Student: What is the target, and where does the antibody sit on it?

Tutor: It is a DUF2690 domain-containing protein from Mycobacterium, possibly just one domain of it. The site consists mostly of strands with adjoining loops, and mixes hydrophobic, polar and charged side chains. All the structures and binding outcomes here are computed, and none is measured.

Student: Here is the target sequence: MFATKFAAAAAAVTAMLAASTGVAHAEATAPVGFWTTGTGSEQLLVSQSGCSLANAAGVPTTSGPCAWNPTSRGGILTIMSSQTYRPAPVYFNVVWVNQSTITVEGDVFYRR

And here is the starting antibody Fv: VH: EVQLVQSGAEVKKPGASVKVSCKASGYTFTPPAMHWVRQAPGQGLEWIGYINVSDNDATYRRKFQGRVTMTADTSTSTVYMELSSLRSEDTAVYYCARKLLPLRPRGALAYWGQGTLVTVSS VL: DVQVTQSPSSLSASVGDRVTITCRSSQSIYNFILGNSLSWYLHKPGKAPQLLIYEASTRASGVPDRFSGSGSGTDFTLTISSLQPEDFATYYCQQGRYSPPTFGQGTKVEIK

Structure prediction before any mutation:
């Protein structure tokens, strides 16, 4: 899912451009869904309303608005701050392996 | 339990290449990304890069770009780091390492190989 | 690159002493989504580095409670409350917020 919300804020915002209708070519689709490591040690939820990280018990440890910047094989998933004067985005490099498998920062996650 | 076992010490001449192996065990699934870190004598630790084992794609620190190549052999659970055009300042102990968790904590290296001494001398 | 600088570079101490090592980052590594991505390692010659503390203050599994970490943003501290014979080693801090991850120059703790 692309972040369809504007992450725009005052001059301190480094928010990523949310691609809502401008991506019409062979760039990789956002990894919308629920993903876990093979052992379930870490969980990643990607949705239109935001992204969250959770521990093995499914308790969220981190969440925030997110955006997707595609490449041919994957893209950059960005979790963003809503703070207008102190933006501190976190970037995760995502690569599609197949429809049920991605890597995030080089580690394998499975769609659940 | 996760174990990372590296190949033995190497002595090389300037201009040569060295290839260090790191064999991982204790995983029940596809091995996680493997990081490489080195320590030259009398110096601190220096991150080199990591390899994404699932597709053999690697990310290198800029100073090593063009001289380092990382590869993975999933059939043997082994990753390799090759450093070419060796110089005396490449003399160091080279470690393979793995993050505690993929995403959070960010960048914490919890599992380490025993280290491989590479000596570059004429 | 984000630099981390440790102080002191070395110190001499006796068993039972309280030891404090500081680590300063050239820019803030705090992120409200990921916390402070600051780790501490113990390293002895001929051994692999050992993760002691992650996220500035969380002890890794199996690490004795005499080791504690504190700080946020740019300034971080590792404290050994009562130094033991096995604690004579070199200690490194490492920031993981920004790529490339970077290590401090190390602090050698020697027996007096």
């Amino acid at each position: 899912m692309f972040a369809t919300k504007f992450a725009a804020a005052a001059a301190a915002v480094t928010a990523m451009l949310a691609a809502s209708t401008g991506v019409a070519h062979a760039e990789a689709t956002a990894p919308v869904g629920f993903w876990t490591t093979g052992t379930g040690s870490e969980q990643l939820l990607v949705s239109q309303s935001g992204c969250s990280l959770a521990n093995a018990a499914g308790v969220p440890t981190t969440s925030g608005p997110c955006a997707w910047n595609p490449t041919s094989r994957g893209g950059i998933l960005t979790i963003m701050s809503s703070q207008t004067y102190r933006p501190a985005p976190v970037y995760f490099n995502v690569v599609w392996v197949n429809q049920s498998t991605i890597t995030v920062e080089g580690d394998v996650f499975y769609r659940r | 339990e996760v174990q990372l076992v590296q190949s033995g010490a190497e002595v090389k001449k300037p201009g040569a290449s060295v290839k260090v192996s790191c064999k991982a065990s204790g995983y029940t699934f596809t091995p996680p990304a493997m990081h490489w870190v080195r320590q030259a004598p009398g110096q601190g630790l220096e991150w080199i890069g990591y390899i994404n084992v699932s597709d053999n794609d690697a990310t290198y620190r800029r100073k090593f770009q063009g001289r380092v190549t990382m590869t993975a052999d999933t059939s043997t659970s082994t990753v390799y780091m090759e450093l070419s055009s060796l110089r005396s300042e490449d003399t160091a102990v080279y470690y393979c390492a793995r993050k505690l968790l993929p995403l959070r904590p960010r960048g914490a290296l919890a599992y380490w190989g025993q280290g491989t001494l590479v000596t570059v001398s004429s | 690159d984000v630099q981390v600088t440790q102080s002191p570079s070395s110190l001499s101490a006796s068993v039972g002493d309280r030891v404090t090592i500081t680590c300063r980052s050239s820019q803030s590594i705090y992120n409200f989504i990921l916390g402070n991505s600051l780790s501490w390692y113990l390293h002895k010659p001929g051994k692999a580095p050992q993760l002691l503390i992650y996220e500035a203050s969380t002890r890794a599994s199996g690490v004795p409670d005499r080791f504690s970490g504190s700080g946020s943003g740019t300034d971080f501290t590792l404290t050994i409350s009562s130094l033991q014979p096995e604690d004579f080693a070199t200690y490194y801090c490492q920031q993981g917020r920004y790529s490339p991850p970077t290590f401090g120059q190390g602090t050698k703790v020697e027996i007096k």

Numbering runs sequentially along each chain, without an antibody numbering scheme. The first trial is heavy P31E, in CDR-H1, where Pro31 has no steady contact with the target. What happens?

Tutor: The variant is a better predicted binder and becomes the current lead. Heavy Glu31 forms a backbone-to-backbone hydrogen bond with target Val108, hydrogen-bonds to Tyr110 and rests against both. Proline has no backbone NH to donate, so replacing it probably allows the main chains to pair, while the longer side chain adds contact.

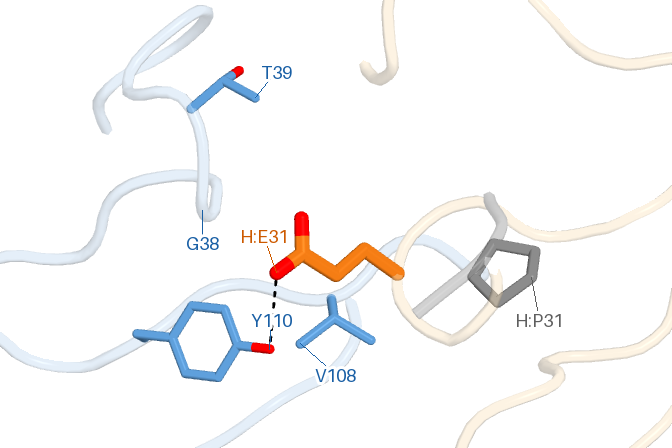
Heavy P31E near target Val108 and Tyr110, with the old side chain gray, the new one orange and target residues blue. These views use one predicted model apiece and draw its polar contacts as dashes; only those that persist from model to model count as bonds in the text.

Student: With Glu31 carried forward, what about heavy L101Y? Leu101, in CDR-H3, only grazes target Ser41 and Glu42.

Tutor: The modelled interaction gets much weaker, and no reliable bound arrangement emerges. Such light contacts do not explain the size of the loss, though the loop may lack room for a rigid aromatic ring.

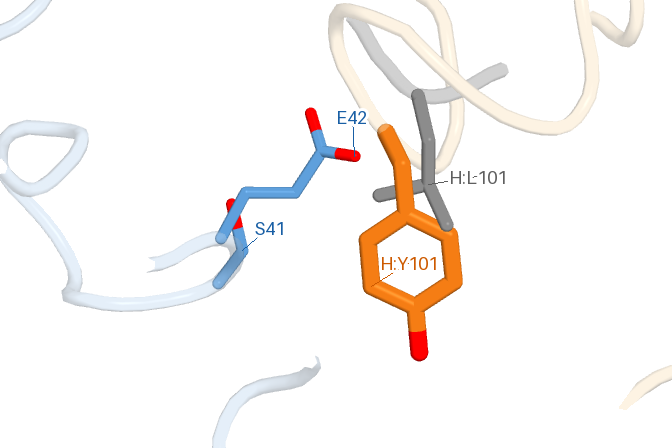
Heavy L101Y beside target Ser41 and Glu42.

Student: In the same loop, heavy Leu103 lies against target Glu42, Leu53, Phe92, Val104, Glu105 and Phe109, and its backbone hydrogen-bonds to Glu42. How does L103Y fare?

Tutor: It is a far poorer predicted binder, with no dependable placement on the target. Leucine occupies a largely hydrophobic pocket, which probably cannot accommodate tyrosine's longer, flat side chain and polar hydroxyl.

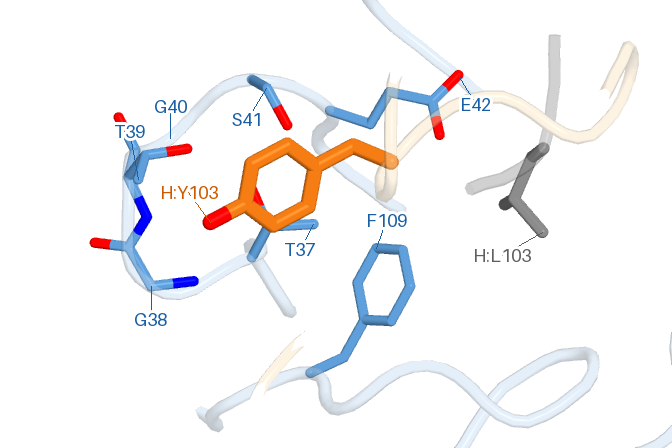
Heavy L103Y overlaid on the lead's pose, near target Thr37, Ser41, Glu42 and Phe109.

Student: On the light chain, Phe32 in CDR-L1 touches target Ser81 and Gln83. What does F32G do?

Tutor: It is predicted to diminish binding sharply, leaving the complex uncertain. Glycine removes the ring's contact surface and makes the backbone more flexible. Either effect could unsettle the loop, and this edit cannot separate them.

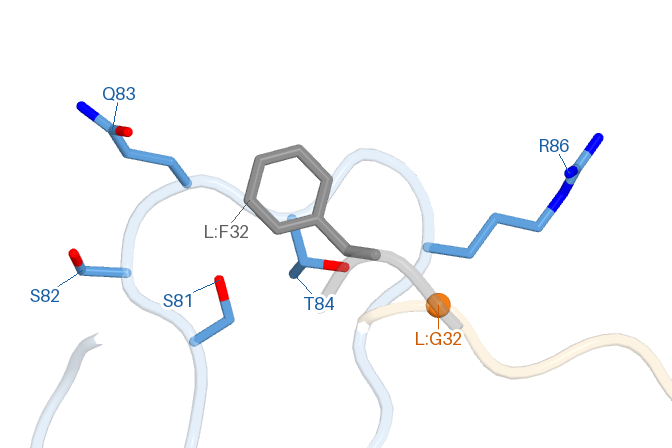
Light F32G beside target Ser81, Ser82 and Gln83.

Student: Heavy L103K replaces the leucine that sits among target Leu53, Phe92, Val104 and Phe109, with Glu42 and Glu105 alongside. How does lysine compare?

Tutor: The modelled interaction is far weaker, and the antibody has no convincing position. The nearby glutamates might seem to invite a positive charge, but they probably cannot repay the cost of burying it among hydrophobic side chains.

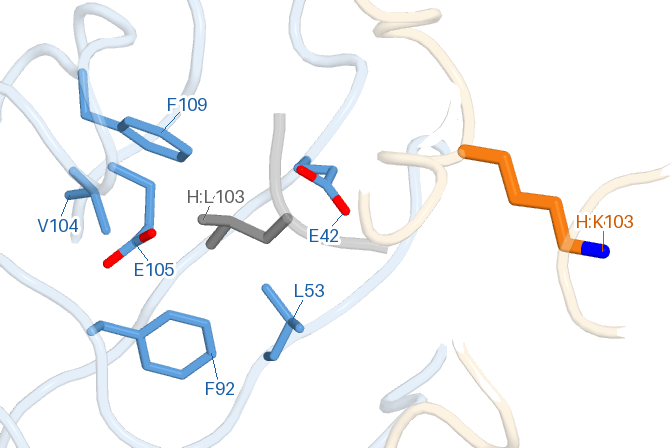
Heavy L103K overlaid on the lead's pose, among target Glu42, Leu53, Phe92 and Glu105.

Student: And heavy Y50K, in CDR-H2? In the current lead, Tyr50 leans on target Gly106.

Tutor: That gives a much poorer predicted binder, too uncertain in structure to assign new contacts. A broad ring can lie against the backbone that a glycine leaves exposed, and a thin, flexible lysine may be unable to replace that surface.

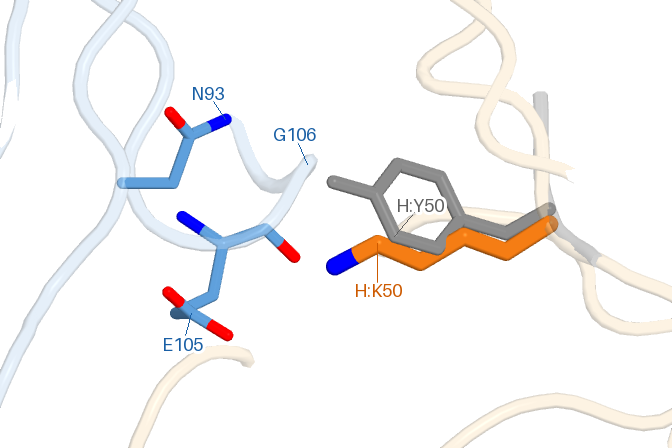
Heavy Y50K overlaid on the lead's pose, near target Asn93, Glu105 and Gly106.

Student: Heavy Arg104, in CDR-H3, hydrogen-bonds to target Glu42 through its own backbone. What comes of R104S?

Tutor: Predicted binding falls steeply, and no trustworthy complex results. Serine could make the same backbone bond, so that contact does not account for the loss. Arginine's side chain may help shape the loop or complement the acidic residues nearby.

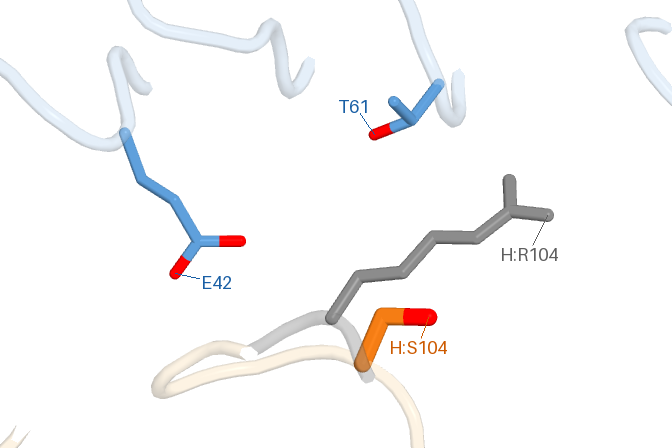
Heavy R104S with target Glu42 and Thr61.

Student: What about light I33R? Ile33, in CDR-L1, nestles against target Thr62, Ile79, Met80, Ser81 and Val90.

Tutor: The edit is predicted to diminish binding greatly, and the binding geometry is unresolved. This patch is uncharged and partly hydrophobic, so arginine would probably give up water without finding a charged partner.

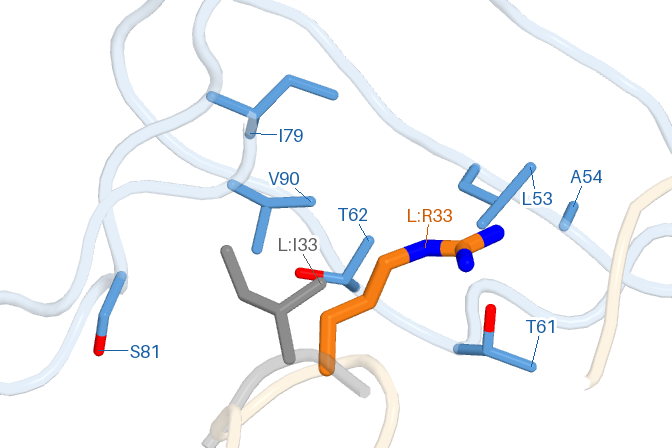
Light I33R overlaid on the lead's pose, near target Thr62, Ile79, Ser81 and Val90.

Student: Heavy L103D puts aspartate where leucine meets target Leu53, Phe92 and their neighbours. What is the result?

Tutor: It is a far poorer predicted binder, again without a credible docked structure. Aspartate would fill less of the pocket and bring negative charge near target Glu42 and Glu105. Together with tyrosine and lysine, it suggests that this position needs both a nonpolar side chain and something like leucine's shape.

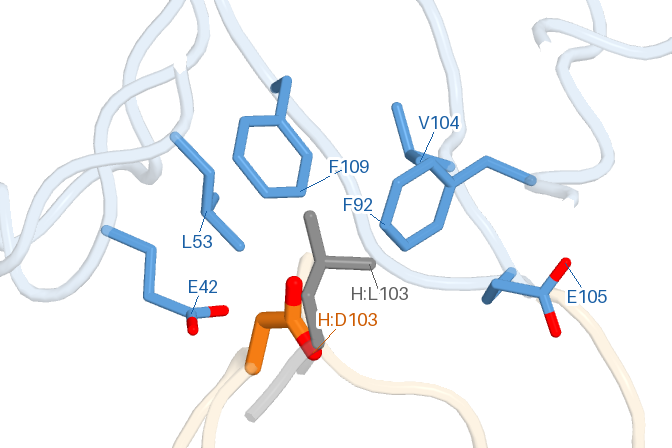
Heavy L103D overlaid on the lead's pose, among target Glu42, Phe92, Val104 and Glu105.

Student: Heavy Thr30, in CDR-H1, just brushes target Val108. How does T30V turn out?

Tutor: The modelled interaction gets much weaker, with no settled binding mode. Valine is about the same size but has a methyl in place of the hydroxyl. The target contacts offer no explanation; perhaps that hydroxyl supports the loop's own conformation.

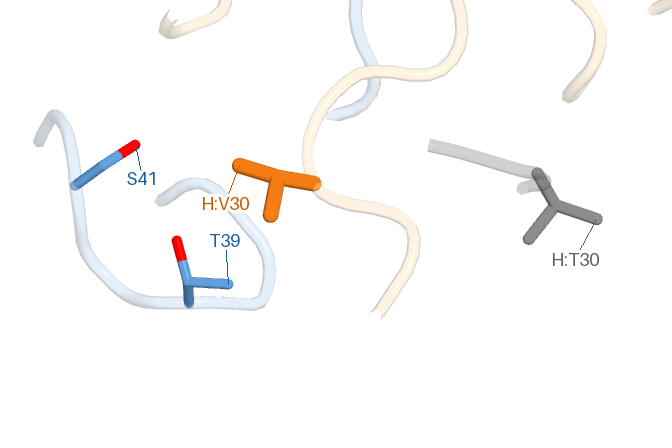
Heavy T30V overlaid on the lead's pose, near target Thr39 and Ser41.

Student: Light I33F changes the isoleucine that touches target Thr62, Ile79, Met80, Ser81 and Val90. What does a ring do there?

Tutor: It is predicted to boost binding greatly, and joins heavy Glu31 in the current lead. Light Phe33 keeps target Thr62 and Ile79, and trades the other contacts for Ser52, Leu53, Ser63 and Phe92. Elsewhere, light Arg97 gains a hydrogen bond to the backbone of target Pro89, while light Phe32 loses touch with target Ser81. The uncharged ring plausibly reaches further across the hydrophobic strand surface, without the charge that arginine brings.

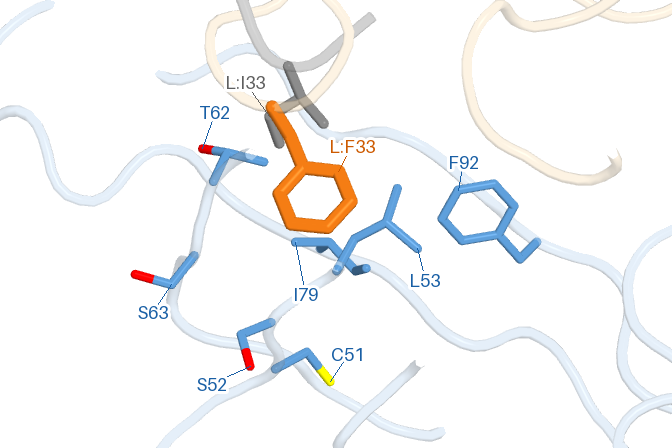
Light I33F among target Ser52, Leu53, Thr62, Ser63, Ile79 and Phe92.

Student: From that lead comes heavy P32R, in CDR-H1. Pro32 makes only glancing contact with target Gly106 and Asp107. How does it compare?

Tutor: The modelled interaction gets stronger, so this edit is carried forward too. Heavy Arg32 lies against target Asp107 and forms a salt bridge with it. Heavy Ala33 gains a backbone-to-backbone hydrogen bond with target Gly106, although heavy Pro102 loses contact with target Glu42. Charge pairing and a backbone freed from proline may both contribute.

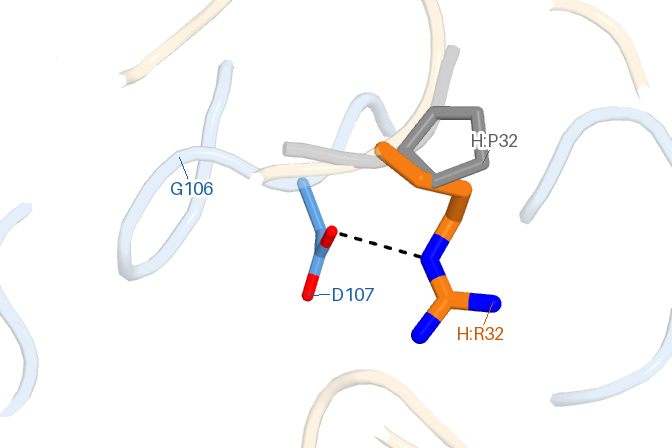
Heavy P32R beside target Gly106 and Asp107.

Student: Light Phe33 now contacts target Cys51, Ser52, Leu53, Thr62, Ser63 and Ile79, with a backbone hydrogen bond to Thr62. What happens when F33I restores isoleucine?

Tutor: Predicted binding is about the same, and the current lead keeps phenylalanine. Isoleucine still reaches target Leu53, Thr62, Ser63 and Ile79, while heavy Arg106 loses contact with target Phe92. Phenylalanine's earlier advantage thus appears to depend on context. With heavy Arg32 present, either hydrophobic residue may suffice.

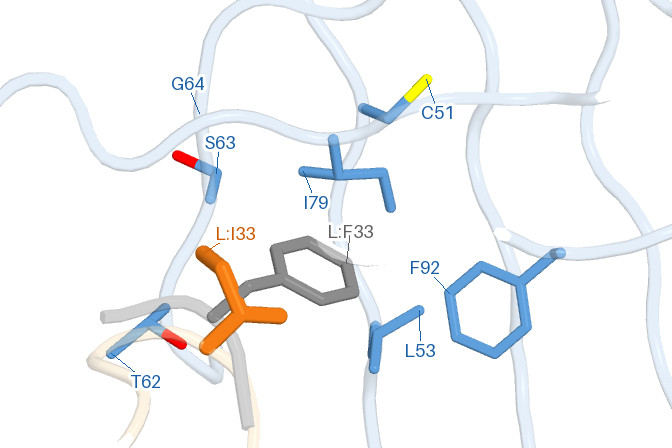
Light F33I among target Leu53, Thr62, Ser63 and Ile79.

Student: What about heavy D57E, in CDR-H2? Asp57 is only just in reach of target Arg73.

Tutor: The modelled interaction is essentially unchanged, and the edit is not kept. Glutamate also merely skims Arg73, so the same charge on a longer side chain seems to add little at this edge.

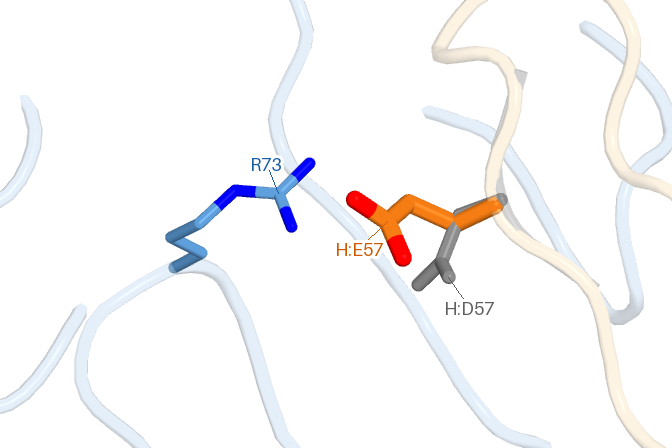
Heavy D57E near target Arg73.

Student: Heavy Pro102, in CDR-H3, sits against target Thr37, Asp107 and Phe109. How does P102N do?

Tutor: It is a poorer predicted binder, so proline stays. Asparagine retains those contacts and even adds a hydrogen bond to target Asp107 and a backbone hydrogen bond to Glu42. Proline's rigidity may be worth more, since new hydrogen bonds often only replace ones made with water.

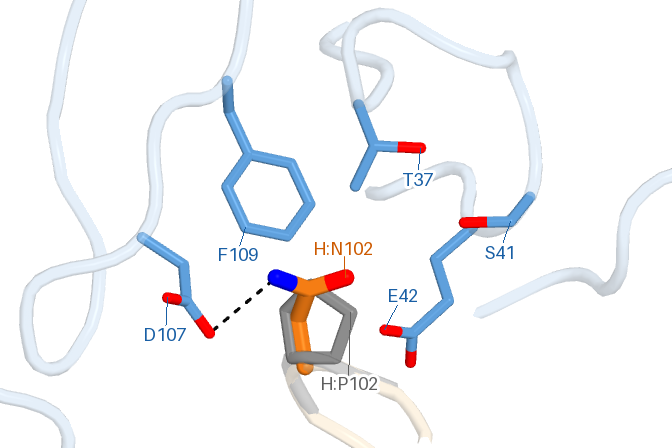
Heavy P102N with target Thr37, Glu42, Asp107 and Phe109.

Student: Light Ile29, in CDR-L1, has no consistent contact with the target. What follows from I29L?

Tutor: The variant is about as good a predicted binder, and the current lead stands. Leucine makes no steady contact either, though light Leu34 now touches target Phe92. A similar side chain away from the contact surface probably disturbs little.

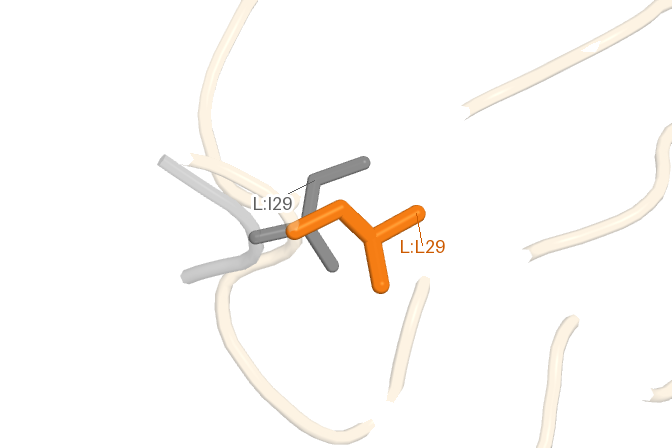
Light I29L, with no target residue close enough to be drawn.

Student: And heavy S54L? Ser54, in CDR-H2, lightly touches target Val97, Thr103 and Val108.

Tutor: Predicted binding holds about level, so serine remains. Leucine settles against target Val97 and Val108, a reasonable hydrophobic match, but extra contact here apparently contributes little.

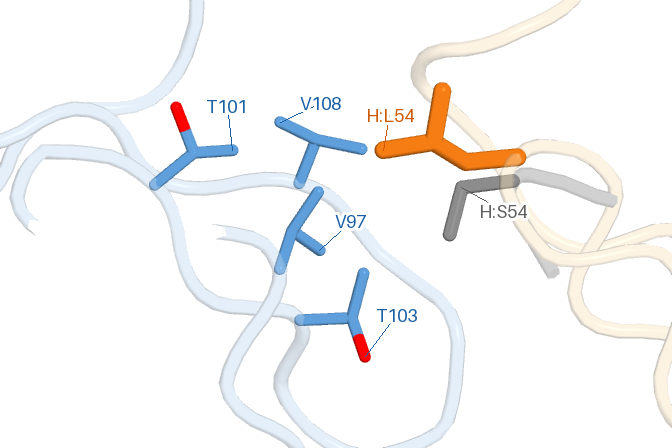
Heavy S54L near target Val97, Thr103 and Val108.

Student: Which design ranks highest overall?

Tutor: The one with heavy P31E+P32R and light I33F. It is a far better predicted binder than the start, and its interface is modelled with confidence.

Its sequence is: VH: EVQLVQSGAEVKKPGASVKVSCKASGYTFTERAMHWVRQAPGQGLEWIGYINVSDNDATYRRKFQGRVTMTADTSTSTVYMELSSLRSEDTAVYYCARKLLPLRPRGALAYWGQGTLVTVSS VL: DVQVTQSPSSLSASVGDRVTITCRSSQSIYNFFLGNSLSWYLHKPGKAPQLLIYEASTRASGVPDRFSGSGSGTDFTLTISSLQPEDFATYYCQQGRYSPPTFGQGTKVEIK

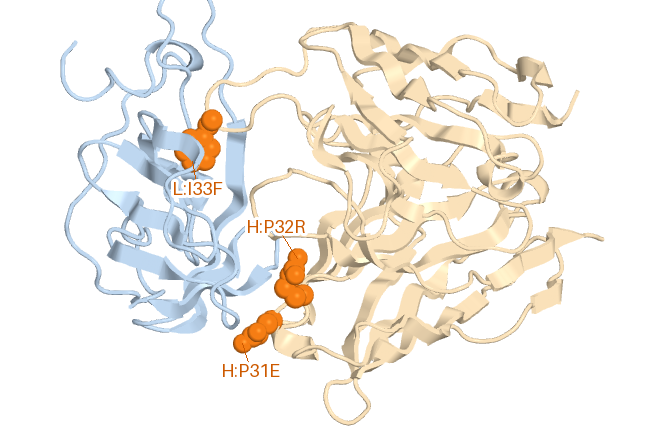
The whole final complex, with the target pale blue, the binder pale orange and side chains that differ from the start as orange spheres.

Student: So what does this target want from a binder?

Tutor: The predictions favor a hydrophobic centre, with heavy Leu103 fitted among target Leu44, Leu53, Phe92, Val104 and Phe109. Beside it, light position 33 needs a nonpolar side chain against target Leu53 and Ile79. Phenylalanine serves, and isoleucine does about as well once heavy Arg32 is present.

Around that centre they favor backbone hydrogen bonds and matched charges. Heavy Glu31 and Ala33 pair with the main chain of target Val108 and Gly106, and the backbones of heavy Leu103 and Arg104 hold target Glu42. Heavy Arg32 and Lys99 form salt bridges with target Asp107, though no edit tests Lys99.

They also favor keeping the aromatic rings of heavy Tyr50 and light Phe32, along with heavy Thr30, Leu101, Pro102 and Arg104, which matter more than their contacts suggest. The things to avoid are charge or a bulky polar ring at heavy 103, arginine at light 33, and proline at heavy 31 or 32. Heavy 54, heavy 57 and light 29 tolerate the edits tried, with no predicted gain.